A loop proline, with its rigid, nonpolar ring, was the most distinctive residue of the site examined here, on a bacterial DUF6036 domain-containing protein. A 66-residue minibinder was mutated in successive rounds, and each variant was compared with the best design so far, called the reference. All structures and effects on binding were computed, and none was measured.

Target sequence: MRRKVTPQTLRQFMQELASAAQGPGKVYFTGGATAMLLGFRDQTIDIDLKLDPEPPGVFEAIAGLKNQLNVNVELASPADFIPAPPDWRERSRPIATIGGIEFFHYDFALQALAKLERGYVQDLEDVSSFLRGGHVSAAELASRFAQIEHALLRYPAIDPQQFRQKVEAFLAGRQEKGQGHG

Starting binder sequence: MKLTTEERKVQAILAQYLKDKHPELYEELKKKKEETGNKRITLEDLKEHLPEDEEVKKIYEKYIKQ

## Round 1: position 16

Gln16, in the binder's first helix, was mutated to Ile. It had no assignable contacts, because the starting design could not be placed reliably on the target. The result was a large predicted gain, and the variant became the reference. Ile16 only grazed target Arg154 and Pro156. A nonpolar side chain plausibly suited the proline ring better than an amide did, although such light contact did not explain the size of the effect.

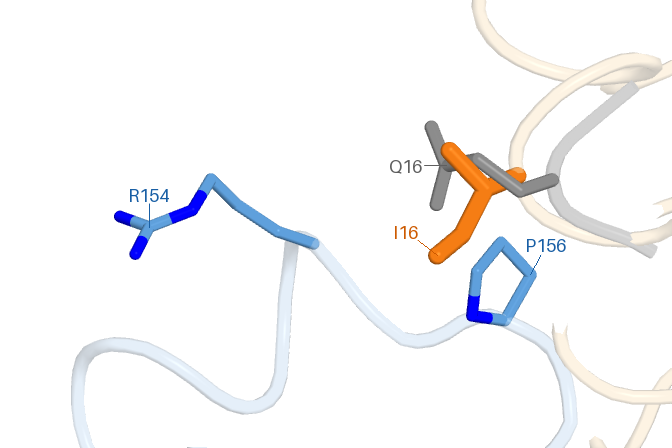
Gln16 to Ile near Arg154 and Pro156, with the old side chain in gray, the new one in orange and target residues in blue. These views use one predicted model apiece and draw its polar contacts as dashes; a bond that most other predictions lack is treated as absent in the text.

## Round 2: positions 6 and 41

Glu6 to Met was combined with Ile41 to Asn. Glu6, in the first helix, had sat near the like charge of target Glu74, while the loop residue Ile41 had rested against target Pro156 and shared a backbone hydrogen bond with it. The pair was computed to be strongly unfavorable, and no reliable binding mode remained. Since relieving charge repulsion should have done little harm, the polar Asn beside the proline was the likelier cause, though neither mutation was tested alone.

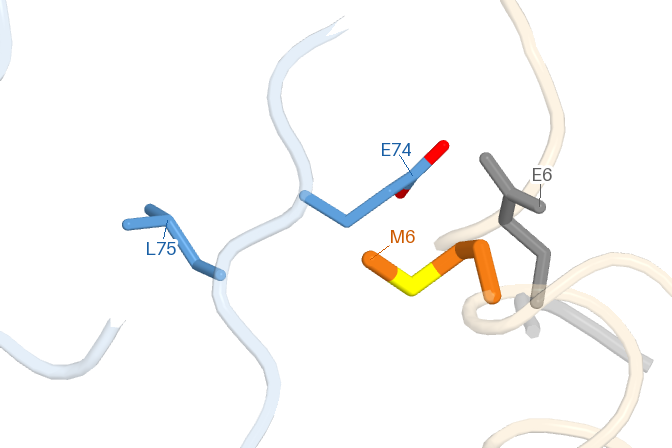
Glu6 to Met, shown with target Glu74 and Leu75.

## Round 3: position 26

Tyr26, which lay against target Pro156 from the binder's second helix, was changed to Asn. This variant was a much poorer predicted binder. Asn26 scarcely reached the proline, and binder Lys19 lost its hydrogen bond to the backbone of target Leu153. Aromatic rings stack well on proline, and the short amide probably could not replace that surface or support the neighboring contacts.

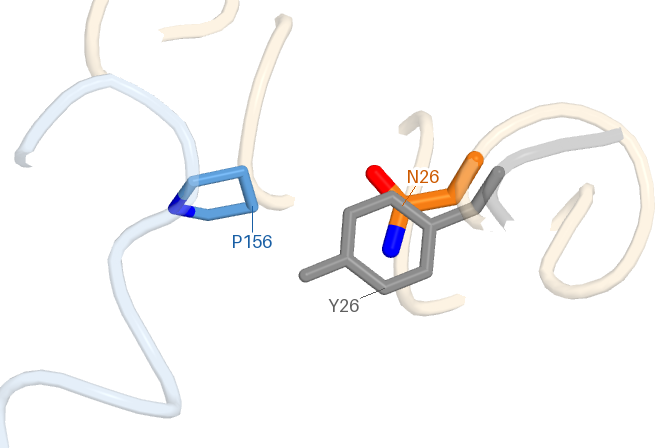
Tyr26 to Asn beside target Pro156.

## Round 4: positions 19 and 41

The mutations were Lys19 to Phe and Ile41 to Tyr. Both original residues had contacted target Pro156, and Lys19, in the first helix, had also hydrogen-bonded to the target's Leu153 backbone. A large predicted loss followed, leaving the binder's placement uncertain. Phe could not make the lysine's hydrogen bond, and two added rings may have crowded the proline. Their separate effects were unknown.

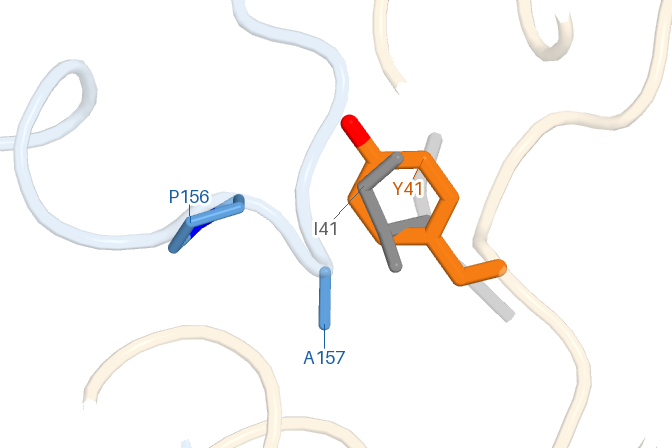
Ile41 to Tyr, overlaid on the reference pose near target Pro156 and Ala157.

## Round 5: positions 9 and 15

In the first helix, Lys9 was mutated to Gln and Ala15 to Glu. Lys9 had hydrogen-bonded to the backbone of target Leu75 and touched Asp80 and Phe81, and Ala15 had nestled against target Pro156 and Ala157. The variant scored far below the reference in the predictions and had no dependable pose. Either mutation could have been responsible: one removed a positive charge beside an aspartate, and the other pushed a carboxylate toward a nonpolar patch.

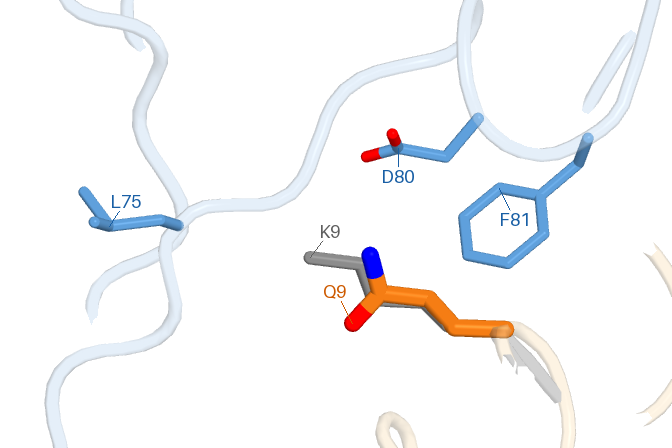
Lys9 to Gln, superimposed on the reference pose with target Leu75, Asp80 and Phe81.

## Round 6: positions 6 and 39

Glu6 to Lys was paired with Lys39 to Met. Glu6 had faced target Glu74, and the loop residue Lys39 had leaned on target Asp159 and hydrogen-bonded to it through its own backbone. The combination was computed to be favorable, and both mutations entered the reference. Lys6 now met Glu74 in a salt bridge, though it also approached the like charge of target Lys66. Met39 kept the contacts of the lysine it replaced. Turning repulsion into attraction at position 6 was the most plausible explanation, but a contribution from Met39 could not be excluded.

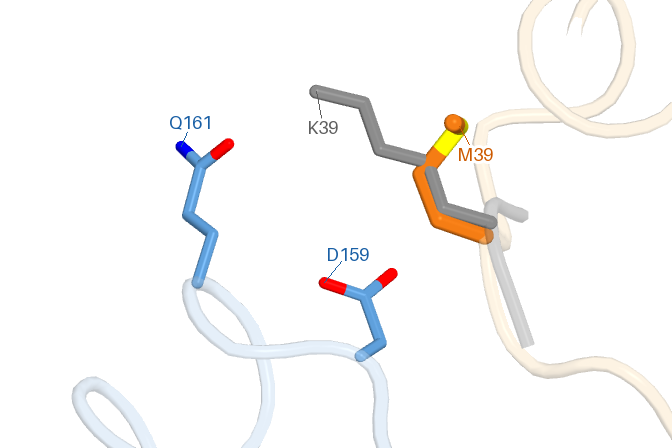
Lys39 to Met, shown with target Asp159 and Gln161.

## Round 7: positions 5 and 38

Thr5 was changed to Tyr and Asn38 to Asp. Thr5, early in the first helix, had touched target Glu74, while Asn38, in the loop, had only brushed target Asp159 and Gln162. The variant was a better predicted binder and replaced the reference.

Tyr5 reached target Thr30, Gly31, Asp48, Phe81 and Arg118. The binder's N-terminus also gained backbone hydrogen bonds, from Met1 to target Tyr120 and from Leu3 to target Arg118 and Tyr120. Elsewhere, Lys6 no longer lay near target Lys66, Lys9 lost contact with target Phe81, and Lys19 gave up its bond to target Leu153. Asp38 sat near the like charge of Asp159, so the gain more probably came from the large ring filling space that Thr had left empty, although the mutations were not separated.

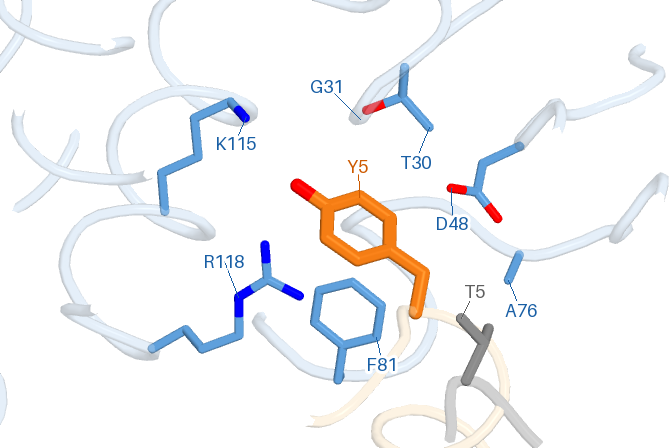
Thr5 to Tyr among target Thr30, Gly31, Asp48, Phe81 and Arg118.

## Round 8: position 15

Ala15, whose methyl group met target Pro156 and Ala157, was mutated to Leu. This single change produced a large predicted loss, and the binder could no longer be positioned with confidence. Leu preserved both nonpolar character and helix propensity, which pointed to size as the problem. The helix apparently ran too close to the target loop to accommodate more bulk.

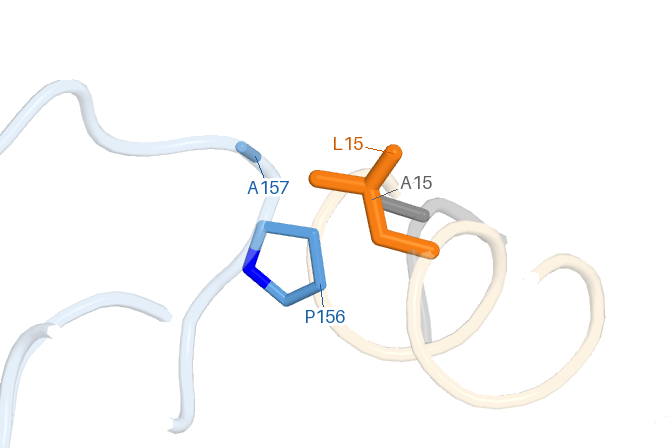
Ala15 to Leu, laid onto the reference pose beside target Pro156 and Ala157.

## Round 9: positions 3 and 15

Leu3 to Glu accompanied Ala15 to Met. The backbone of Leu3 had bonded to target Arg118 and Tyr120, and Ala15 had adjoined target Pro156 and Ala157. Together the mutations were computed to be highly unfavorable, with no well-defined complex. Met, though flexible, presumably met the same space limit as Leu. Glu3 could in principle have kept the backbone bonds, and its own effect was unresolved.

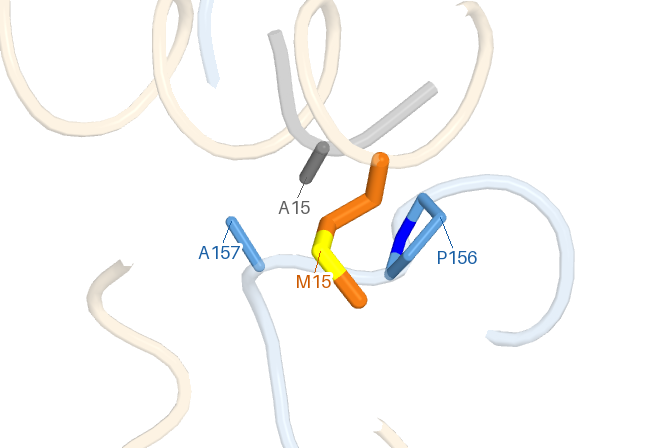
Ala15 to Met, overlaid on the reference pose with target Pro156 and Ala157.

## Round 10: positions 5 and 40

Tyr5 was mutated to Phe and Arg40 to Leu. Tyr5 had occupied the space among target Thr30, Gly31, Asp48, Phe81 and Arg118. Arg40, in the binder loop, had stretched along target Ala157, Ile158 and Asp159 and hydrogen-bonded to Gln162, near the like charge of Lys166. Predicted binding scored well below that of the reference, and no trustworthy pose emerged. Leu lacked the reach and hydrogen bonding of Arg, while Phe lacked a hydroxyl that may have suited the partly polar surroundings of position 5. Either deficit might have mattered.

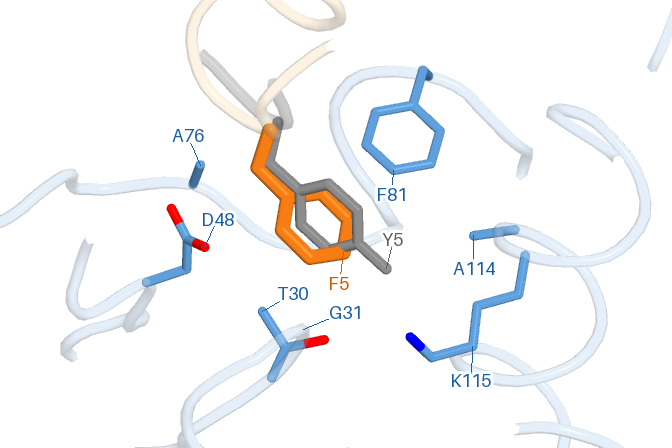
Tyr5 to Phe, shown with target Thr30, Gly31, Asp48 and Phe81.

## Round 11: positions 2 and 15

Lys2 to Thr was tested with Ala15 to Val. Lys2 had rested on target Tyr120, close to the positive charge of Arg118, and Ala15 had fitted against target Pro156 and Ala157. The outcome was a large predicted loss, without a settled binding mode. Val is bulkier than Ala and less suited to a helix, consistent with a tight fit at position 15. Shortening the side chain beside Tyr120 may also have contributed.

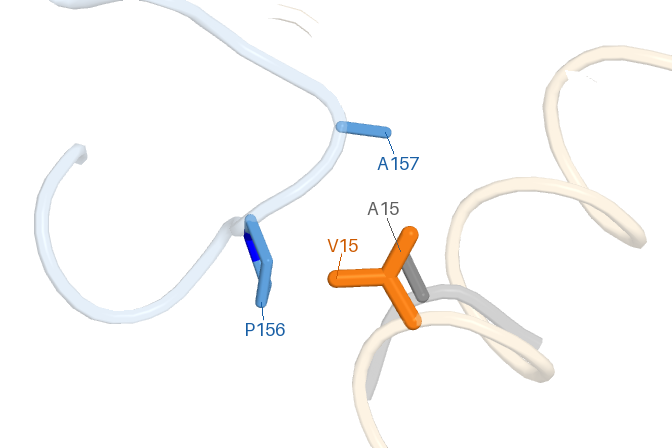
Ala15 to Val, superimposed on the reference pose near target Pro156 and Ala157.

## Round 12: positions 8 and 19

Arg8 was changed to Lys and Lys19 to Pro, both in the first helix. Arg8 had lain against target Phe81 and the like-charged Arg118, formed a salt bridge with Glu117 and hydrogen-bonded to the Ala114 backbone. Lys19 had touched target Pro156. The variant was a far poorer predicted binder and could not be placed reliably. Proline lacks the backbone NH that a helix needs and may have distorted this one, while Lys offered fewer hydrogen-bond donors than Arg.

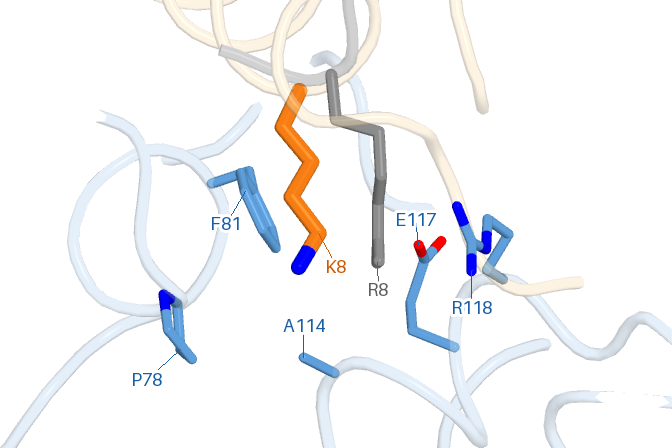
Arg8 to Lys, laid onto the reference pose with target Phe81, Ala114, Glu117 and Arg118.

## Round 13: positions 5 and 16

Tyr5 to Ser was combined with Ile16 to Asp. Tyr5 had spanned the target surface from Thr30 and Gly31 to Phe81 and Arg118, and Ile16 by now sat against target Pro156. The predicted loss was large, and the pose became indeterminate. Ser would have vacated the space filled by the ring, and Asp would have put a charge beside the proline. Both readings agreed with earlier rounds, but the effects could not be apportioned.

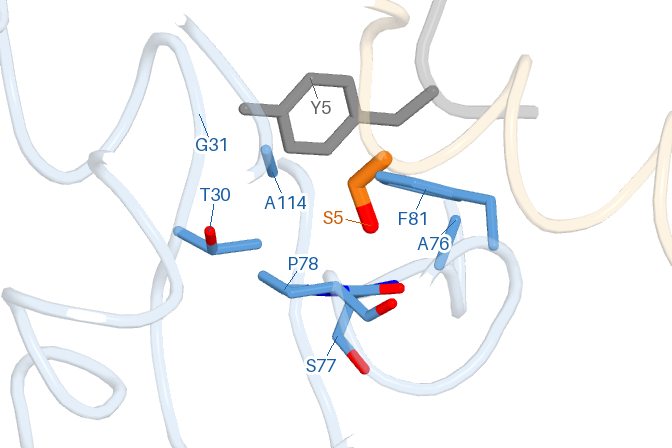
Tyr5 to Ser, overlaid on the reference pose with target Thr30, Gly31, Ala76 and Phe81.

## Round 14: positions 8 and 37

Arg8 to Lys was tried again, this time with Gly37 to Asn. Arg8 had engaged target Phe81, Ala114, Glu117 and Arg118, whereas Gly37, in the binder loop, had made only glancing contact with target Asp159. The pair was computed to be strongly unfavorable. Lys8 retained the Glu117 salt bridge and the contacts with Phe81 and Arg118, but not the hydrogen bond to Ala114, and Asn37 remained marginal to the interface. Positive charge alone may therefore have been insufficient at position 8, although replacing glycine could also have strained the loop.

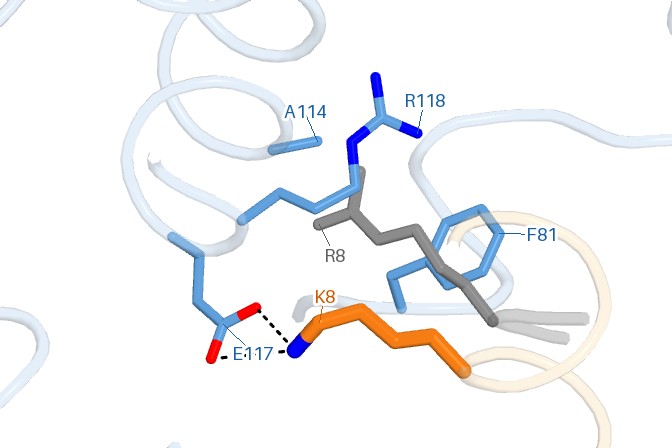
Arg8 to Lys among target Phe81, Ala114, Glu117 and Arg118.

## Round 15: positions 9 and 12

The first helix received Lys9 to Ile and Ala12 to Arg. Lys9 had formed a salt bridge with target Asp80 and a hydrogen bond to the Leu75 backbone, and Ala12 had abutted target Phe81. In the predictions, this variant scored far below the reference and lacked a credible pose. Ile could make neither polar interaction, and the long, charged Arg may not have fitted where a methyl group had met the ring.

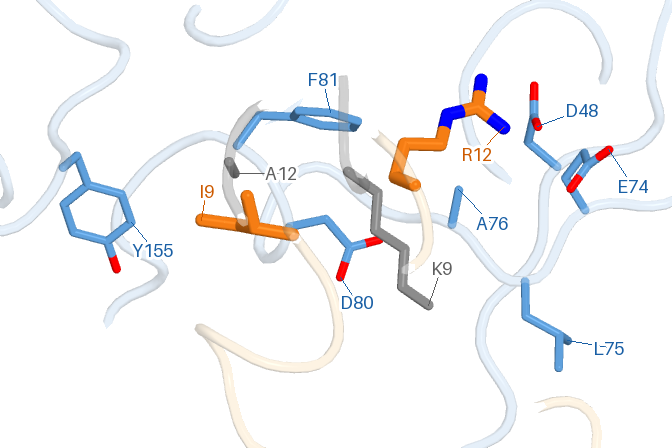
Lys9 to Ile and Ala12 to Arg, shown with target Leu75, Asp80 and Phe81.

## Round 16: positions 13 and 19

Ile13 was mutated to Val and Lys19 to Arg. Ile13, in the first helix, had made no persistent target contact, while Lys19 had bordered target Pro156. These conservative changes gave a predicted loss, though not a large one. Val13 also made no lasting contact, and Arg19 stayed against Pro156 while adding a hydrogen bond to the target's Arg154 backbone. Farther away, Tyr5 traded target Thr30 for Ala76, and the backbone bonds from Met1 to target Tyr120 and from Leu3 to target Arg118 disappeared. Either mutation may have shifted the helix, at a cost to the N-terminus that outweighed the new bond.

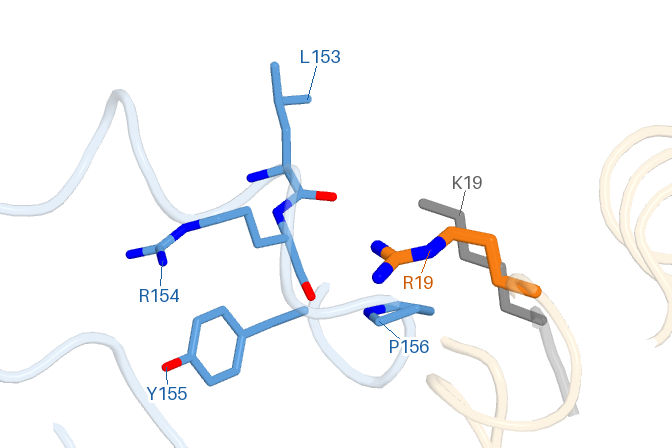
Lys19 to Arg beside target Leu153, Arg154, Tyr155 and Pro156.

## Round 17: positions 38 and 41

In the binder loop, Asp38 was changed to Ile and Ile41 to Pro. Asp38 had been near the like charge of target Asp159, and Ile41 had held target Pro156 through close contact and a backbone hydrogen bond. The variant was a much poorer predicted binder, with no reliable placement. Proline may have disrupted that bond or reshaped the loop, masking any benefit from removing the charge, though Ile38 might itself have been poorly tolerated.

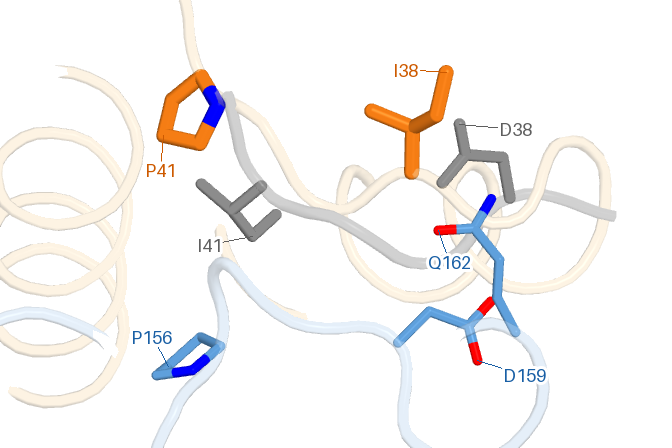
Asp38 to Ile and Ile41 to Pro, laid onto the reference pose with target Pro156, Asp159 and Gln162.

## The final design

The best design overall was that of round 7, carrying Thr5 to Tyr, Glu6 to Lys, Gln16 to Ile, Asn38 to Asp and Lys39 to Met. It was a far better predicted binder than the starting design, and its interface was modelled with confidence.

Final binder sequence: MKLTYKERKVQAILAIYLKDKHPELYEELKKKKEETGDMRITLEDLKEHLPEDEEVKKIYEKYIKQ

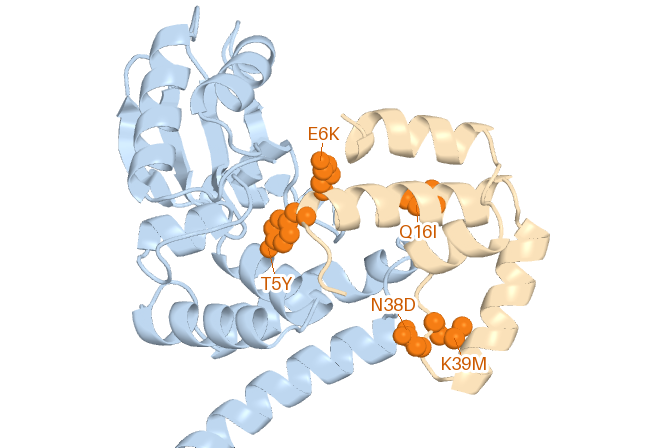
The whole final complex, with the target in pale blue, the binder in pale orange and side chains that differ from the start as orange spheres.

## What the predictions favored

Around target Pro156 and Ala157, the predictions favored a close, largely nonpolar fit: a small Ala at binder position 15 and Ile at positions 16 and 41, with Lys19 alongside and Tyr rather than Asn at 26. The binder loop extended this surface through backbone hydrogen bonds from positions 39 and 41, and through the long Arg40 reaching target Gln162.

Around target Phe81, they favored a large, hydroxyl-bearing ring at binder position 5, a small residue at 12, and an N-terminal backbone free to bond with target Arg118 and Tyr120. Binder Lys6, Arg8 and Lys9 complemented target Glu74, Glu117 and Asp80, respectively, with the latter two binder residues also bonding to the target backbone.

The clearest changes to avoid, each tested alone, were added bulk at position 15 and loss of the ring at 26. Paired mutations argued more tentatively against polar residues at 16, a negative charge at 6, proline at 19, and any of the replacements tried for Tyr5, Arg8, Lys9, Ala12, Arg40 and Ile41.